Designing an antibody Fv against NADPH-dependent 7-cyano-7-deazaguanine reductase

A surface that mixes charged and greasy side chains poses a chemical problem: a binder must cover the nonpolar parts while compensating any polar groups it separates from water. This site on NADPH-dependent 7-cyano-7-deazaguanine reductase from Actinomycetota spreads such a mixture across helices and loops.

Target sequence: MESSVRSSEFVALGQPGSERYAGLETFPNPGVSHVEMTSDEVTAVCPVTGQPDLYVAAIEYWPGERCIESKSLKLYLSSFRNEGVFCEALAVKIRDDVAEALDLQPEKVRVTLEQKARGGITITATS

Starting Fv: VH: QVQLVQSGAEVKKPGASVKVSCKASGYIFIYSAMHWVRQAPGQGLEWMGYIHLGTGGTKYNEKFRGKATMTSDTSASTAYMELSSLRSDDTAVYYCARSSLPKRRFDYWGQGTTVTVSS VL: DIVMTQSPSTLSASVGDRVTITCKASQDIYKHLAWYQQKPGKAPKLLISDASTLQSGVPSRFSGSGSGTEFTLTISSLQPDDFATYFCQQLRSLPYTFGQGTKLEIK

In silico complex, binder last:
Amino acid sequence: MESSVRSSEFVALGQPGSERYAGLETFPNPGVSHVEMTSDEVTAVCPVTGQPDLYVAAIEYWPGERCIESKSLKLYLSSFRNEGVFCEALAVKIRDDVAEALDLQPEKVRVTLEQKARGGITITATS
Amino acid sequence: QVQLVQSGAEVKKPGASVKVSCKASGYIFIYSAMHWVRQAPGQGLEWMGYIHLGTGGTKYNEKFRGKATMTSDTSASTAYMELSSLRSDDTAVYYCARSSLPKRRFDYWGQGTTVTVSS
Amino acid sequence: DIVMTQSPSTLSASVGDRVTITCKASQDIYKHLAWYQQKPGKAPKLLISDASTLQSGVPSRFSGSGSGTEFTLTISSLQPDDFATYFCQQLRSLPYTFGQGTKLEIK
């Protein structure tokens, strides 16, 4: 559901020492200890065949001061539809980008991508 | 073909403000962030900040906080940067540069807008 | 802020030479390093992203290497079109800082 909230009303409270990836926005952690975000709409391009690879993604993190803003994450994940990348590399890239946006050690972020099979092997990569 | 076209050169007096535009074409505007980069005469490149074109969120280099204001108009596919309280040391070329999600690179740049501040 | 230091500041070379420009980061930036070429009066042009990924349309004589804190840009056989100023940029952490530049001049 598209919110009627104007983009100018989203306030990023980042302060000195915030290590942000420009493609992901964050907001202050309201006190949660663990977050899981899932999407079954992630698509990328197979580097070998040029055909779409479809993924079910789960992104988990154990936040400190900040959480991932969901609209920016949706746009970020959708942007891979034109990227040639293997499942394993994609899982690592998403983990690294999320960790940097949140100023977290990589061990505090886990990305699991399940590549939907096309009549063969199902690949699941966990960063 | 991705293209970023900036507004023309500006000559301003100290104390004035200026708003530079950067019109984007050839790609889906909201899947990018627009960065602004300053280059004073004979100097290197300074990153000023960005606006996320999908969310409207901004981040500024602390050096330019209060000096620069970055906005956008999605319906016009245009990003803006306003400089306030101009001083002579604000004289520079100002570039817009795209970072397309999910990449970490400034792959397309506007042609630059020269802002000259003189009395 | 992550400080990016390029060396040398100025480099004189002849057509056909192999040249190497070094960029050092004050902190670990992983592979999040881009190289740009800028000619007088023109906007910078992206050459290399992610330390070593050559951009489409950039001649294969350009290559990049490195990770962590030390990175190099190499031009294997210098052409007349390559005389320009070169900048590195880290894209690991805000602010996304640039090196001070390396001016490559004809000898």

All structures here are modeled, so read every effect on binding as a prediction rather than a measurement. The prefixes H: and L: mark the antibody's heavy and light chains, and target residues have no prefix. Numbering runs sequentially along each chain. Each candidate is made from, and compared with, the working design, meaning the best so far.

1. As a result of H:Y31F, predicted affinity decreases sharply. The CDR-H1 tyrosine rests against target L75 and S78. Phenylalanine keeps the ring and lacks only the hydroxyl, which suggests that this polar tip matters. The candidate has no reliable bound model to show why.

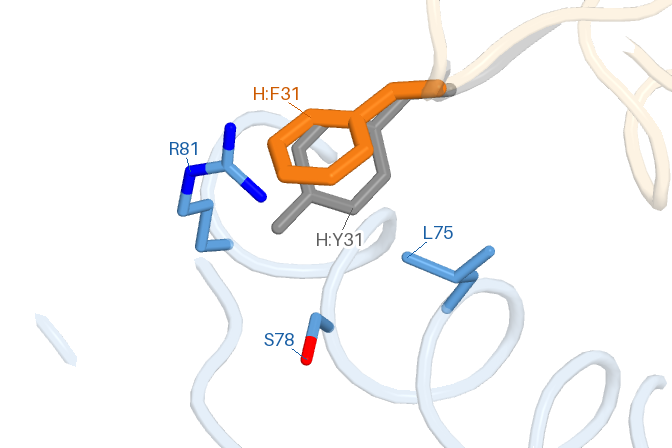
H:Y31F is overlaid on the earlier pose near L75, S78 and R81, with the old side chain gray, the new one orange and target residues blue. In every panel, a dashed line is a polar contact in that particular model; the text counts only contacts that most of the models share.

2. Think of L:H32K as a large downgrade to predicted binding. The CDR-L1 histidine only grazes E100. Lysine might seem a natural partner for that acid, yet the candidate cannot be placed confidently on the target. A nearby opposite charge is apparently not enough.

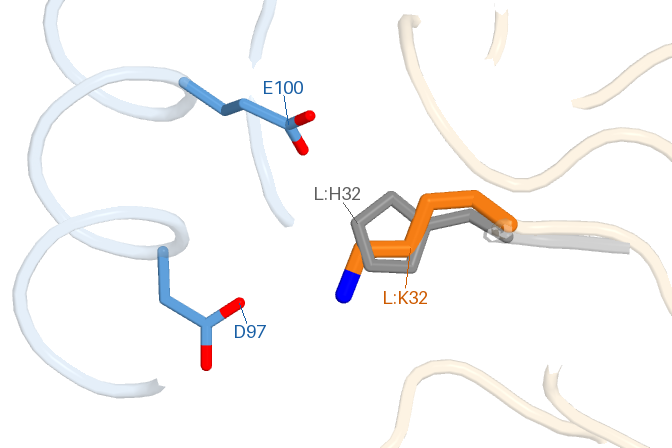
L:H32K is overlaid on the earlier pose near target D97 and E100.

3. With H:Y31N + H:H52Q + H:K103N, the candidate likely ranks far below the working design as a binder. Neutral amides replace the ring against L75 and S78, the CDR-H2 histidine against E25, and the CDR-H3 lysine that forms a salt bridge with E83. No dependable pose emerges, and the blame cannot be divided.

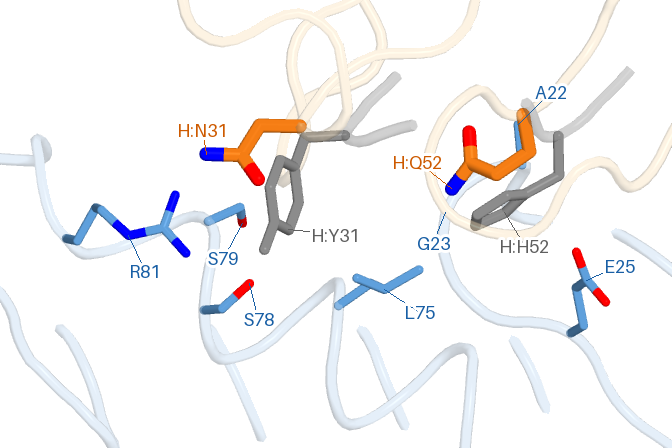
H:Y31N + H:H52Q appear with target residues including E25, L75 and S78.

4. Given H:L53A + H:G57S + H:P102V, the candidate is expected to far surpass the working design in binding the target. In CDR-H2, position H:53 makes no stable contact before or after, while the new serine hydrogen-bonds to E25, which glycine hardly reaches. In CDR-H3, valine keeps proline's packing against Y76, S79, F80 and E83 and its backbone hydrogen bond to Y21, and adds a backbone bond to K93. Elsewhere, H:T55 gains a hydrogen bond to E25 as H:Y50 loses its own, H:L101 gains contacts with Y21 and Y76, and H:R104 loses both its D97 salt bridge and its closeness to the like-charged K93. This comparison alone cannot assign credit. All three replacements carry forward.

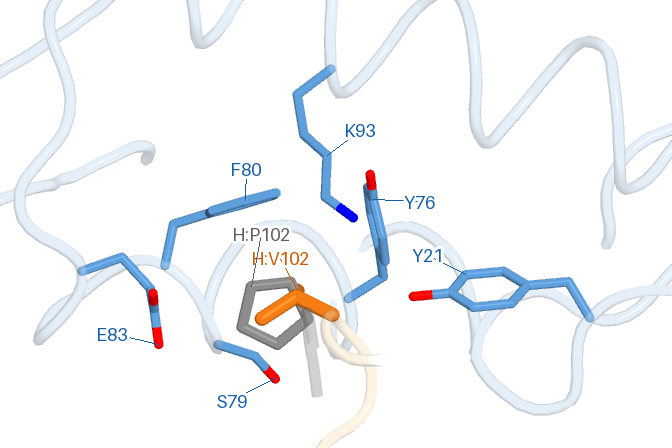
H:P102V appears among target Y21, Y76, S79, F80, E83 and K93.

5. Binding is evaluated for L:L91P + L:R92S + L:L94Y, which together hurt it badly in the prediction. These CDR-L3 positions face a target loop: L:L91 skims R20, L:R92 lies near that same positive charge, and L:L94 leans on E19. Any relief from repulsion may be outweighed by proline's rigidity or tyrosine's bulk, but the pose is too uncertain to tell.

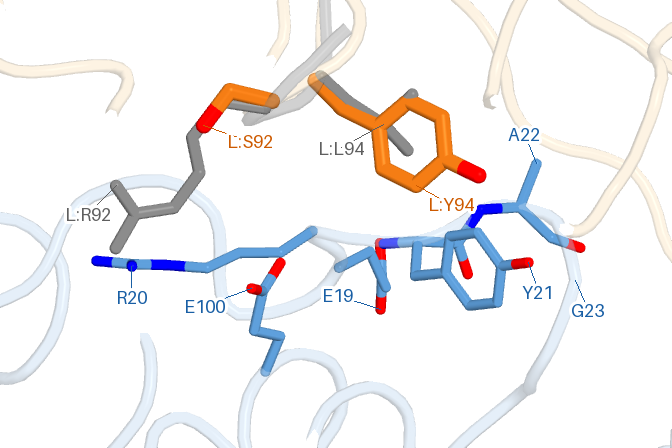
L:R92S + L:L94Y are overlaid on the earlier pose near target E19, R20 and E100.

6. As a result of L:Y30R, predicted affinity increases. The CDR-L1 tyrosine scarcely reaches E100, whereas the long, positive arginine forms a salt bridge with it, a plausible source of the gain. L:R30 joins the working design.

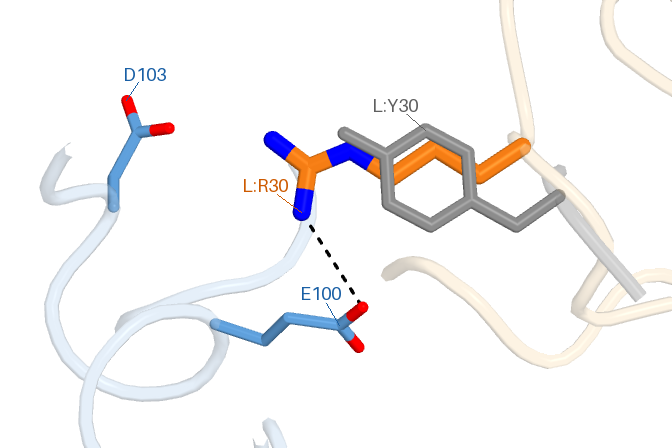
L:Y30R appears beside target E100 and D103.

7. Think of H:V102P as a severe downgrade to modeled binding. This reversal isolates one replacement from candidate 4. Valine nestles against Y76, S79 and F80 and bonds to K93 through its backbone, while the proline version finds no convincing pose. Proline lacks a backbone NH and restricts loop shape, and either could explain the loss.

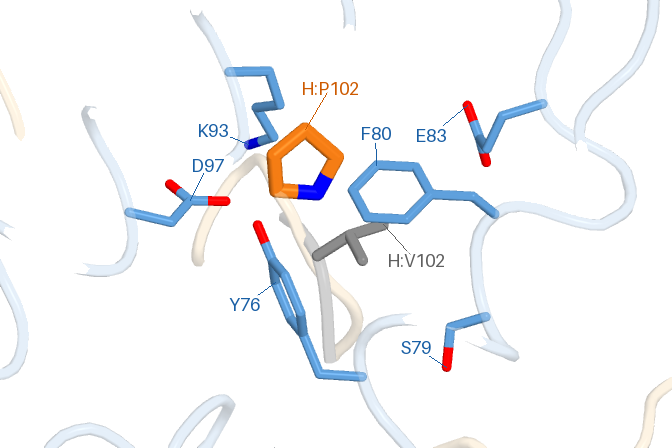
H:V102P is overlaid on the earlier pose near target Y76, S79, F80 and K93.

8. With H:R104K, the candidate likely ranks alongside the working design as a binder. Lysine preserves this CDR-H3 position's packing against Y21 and salt bridge to E100, and adds a hydrogen bond to the R20 backbone. Either long, positive side chain seems adequate. The working design keeps arginine.

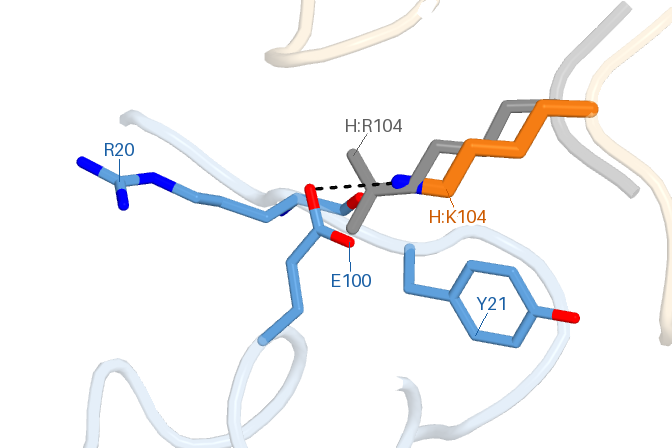
H:R104K appears with target R20, Y21 and E100.

9. Given H:I30T + H:L101V + H:K103N, the candidate is expected to fall far short of the working design in binding. Position H:30 only brushes L75 either way. The shorter H:V101 keeps G23 but loses L75 and Y76, and H:N103 gives up the E83 salt bridge. Both make backbone hydrogen bonds to Y21, which apparently cannot offset these losses, though no replacement is tested alone.

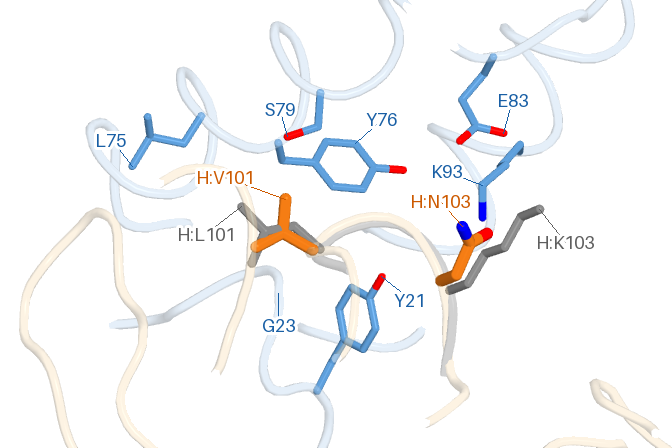
H:L101V + H:K103N appear with target residues including Y21, L75, Y76 and E83.

10. Binding is evaluated for H:K103H, which is predicted to help. The salt bridge to E83 gives way to a hydrogen bond and packing against the same residue. A ring that is both flat and polar may suit E83 better than a flexible charged chain. H:H103 carries forward.

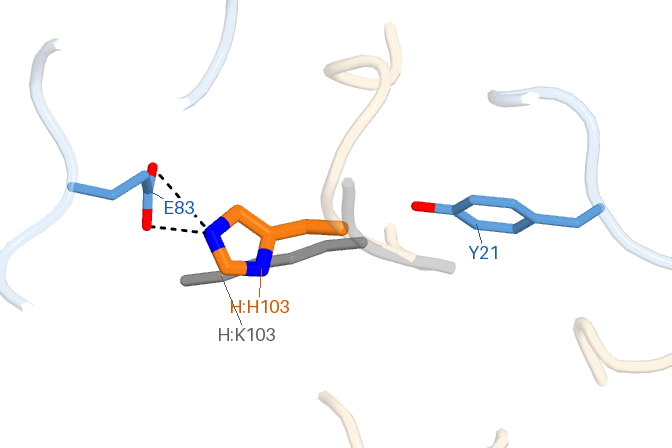
H:K103H appears beside target Y21 and E83.

11. As a result of H:L101D, computed affinity drops steeply. Aspartate retains the backbone bond to Y21 and contact with G23 and Y76, but loses L75. H:I30 and H:H52 also lose their packing against L75, and H:H52 against E25, although H:Y31 picks up S79. Burying a carboxylate in this largely nonpolar spot is probably costly.

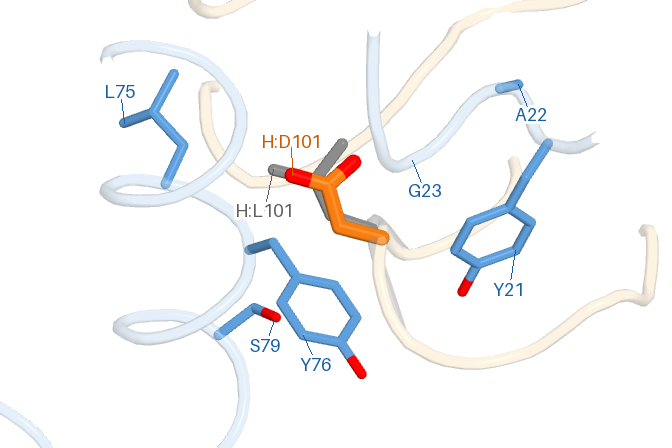
H:L101D appears among target residues including G23, L75 and Y76.

12. Think of H:L101W + H:R104F + L:L94N as a major downgrade to expected binding. Tryptophan may overfill leucine's place by G23, L75 and Y76, phenylalanine cannot form arginine's salt bridge to E100, and asparagine alters the side chain resting on E19. Without a trustworthy pose, these remain possibilities.

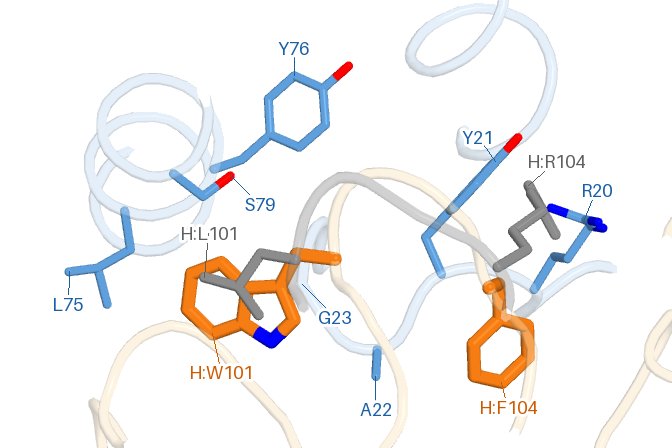
H:L101W + H:R104F appear with target residues including R20, Y21, L75 and Y76.

13. With H:G54Q + H:V102W + L:R30N, the candidate likely ranks far below the working design as a binder. The glycine bonds to K71 through its backbone, the valine sits against Y76 and F80, and the arginine pairs with E100. Crowding by tryptophan is a reasonable suspicion, but the candidate has no reliable pose and the effects cannot be separated.

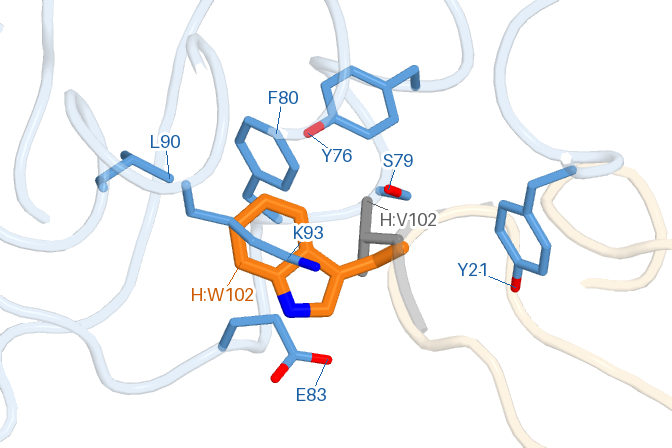
H:V102W appears among target residues including Y76, F80, L90 and K93.

14. Given H:H52F + H:S57G + H:V102P, the candidate is expected to trail the working design in binding by a wide margin. The histidine against E25 and L75 becomes nonpolar, the serine hydroxyl available to E25 disappears, and proline returns. The bound arrangement is uncertain, though candidate 7 suggests that proline alone could account for the drop.

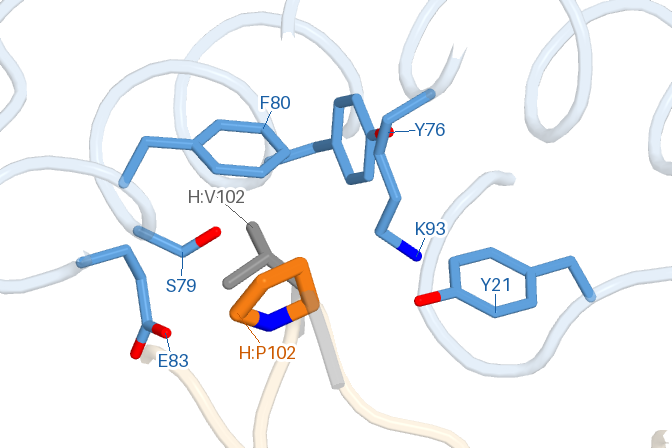
H:V102P appears with target residues including Y21, Y76, F80 and K93.

15. Binding is evaluated for L:R30Y, which neither helps nor hurts appreciably in the prediction. Tyrosine makes only glancing contact with E100, and both L:R30 and L:R92 lose their salt bridges to it. The contacts do not explain why this costs so little, which tempers the lesson of candidate 6. Arginine stays.

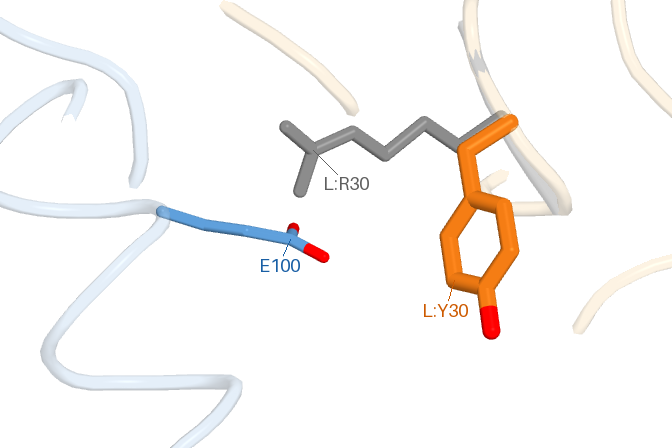
L:R30Y appears beside target E100.

16. As a result of H:V102P, now next to H:H103, predicted affinity decreases greatly. Proline keeps the Y21 backbone bond and packing against Y76 and F80, but loses S79, E83 and the bond to K93. H:L101 also loses its bond to Y21, H:H103 its packing against E83, and H:H52 its contact with L75. The spread of these losses suggests that valine helps seat the whole loop, and it is retained.

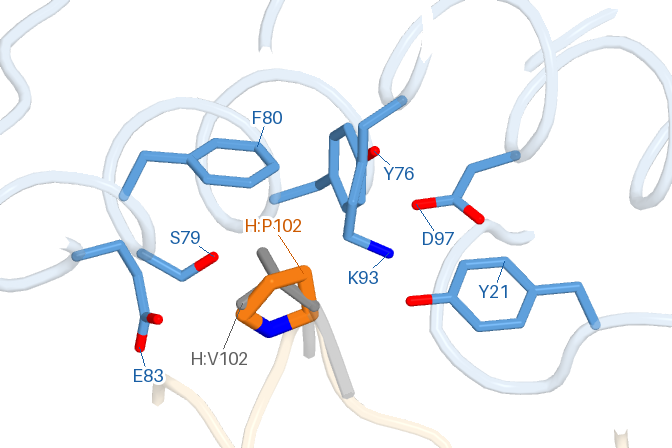
H:V102P appears among target residues including Y76, S79, F80, E83 and K93.

The best design overall carries H:L53A + H:G57S + H:P102V + H:K103H + L:Y30R. It is predicted to bind far better than the starting Fv, and its interface is modeled with confidence.

Final Fv: VH: QVQLVQSGAEVKKPGASVKVSCKASGYIFIYSAMHWVRQAPGQGLEWMGYIHAGTGSTKYNEKFRGKATMTSDTSASTAYMELSSLRSDDTAVYYCARSSLVHRRFDYWGQGTTVTVSS VL: DIVMTQSPSTLSASVGDRVTITCKASQDIRKHLAWYQQKPGKAPKLLISDASTLQSGVPSRFSGSGSGTEFTLTISSLQPDDFATYFCQQLRSLPYTFGQGTKLEIK

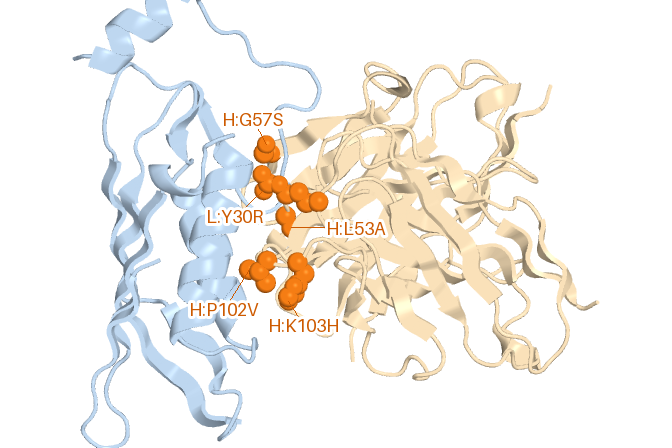
The whole final complex shows the target in pale blue and the binder in pale orange, with side chains that differ from the start as orange spheres.

For this target, the predictions favor an interface built around CDR-H3. They call for leucine at H:101 against L75 and Y76, and for valine at H:102 against Y76, S79 and F80, its backbone free to bond with Y21 and K93. Histidine is preferred to lysine at H:103 beside E83, while either arginine or lysine serves at H:104 beside Y21 and E100.

Around that core, the models favor tyrosine at H:31 and place the hydroxyl-bearing H:T55 and H:S57 at E25, although neither of those two is tested alone. Near E100, histidine is preferred to lysine at L:32, and arginine at L:30 helps in one setting but is dispensable in another. The clearest things to avoid are proline at H:102, aspartate at H:101, lysine at L:32 and loss of the H:31 hydroxyl. Bulky aromatics in CDR-H3 also fare poorly, though only combined replacements support that warning.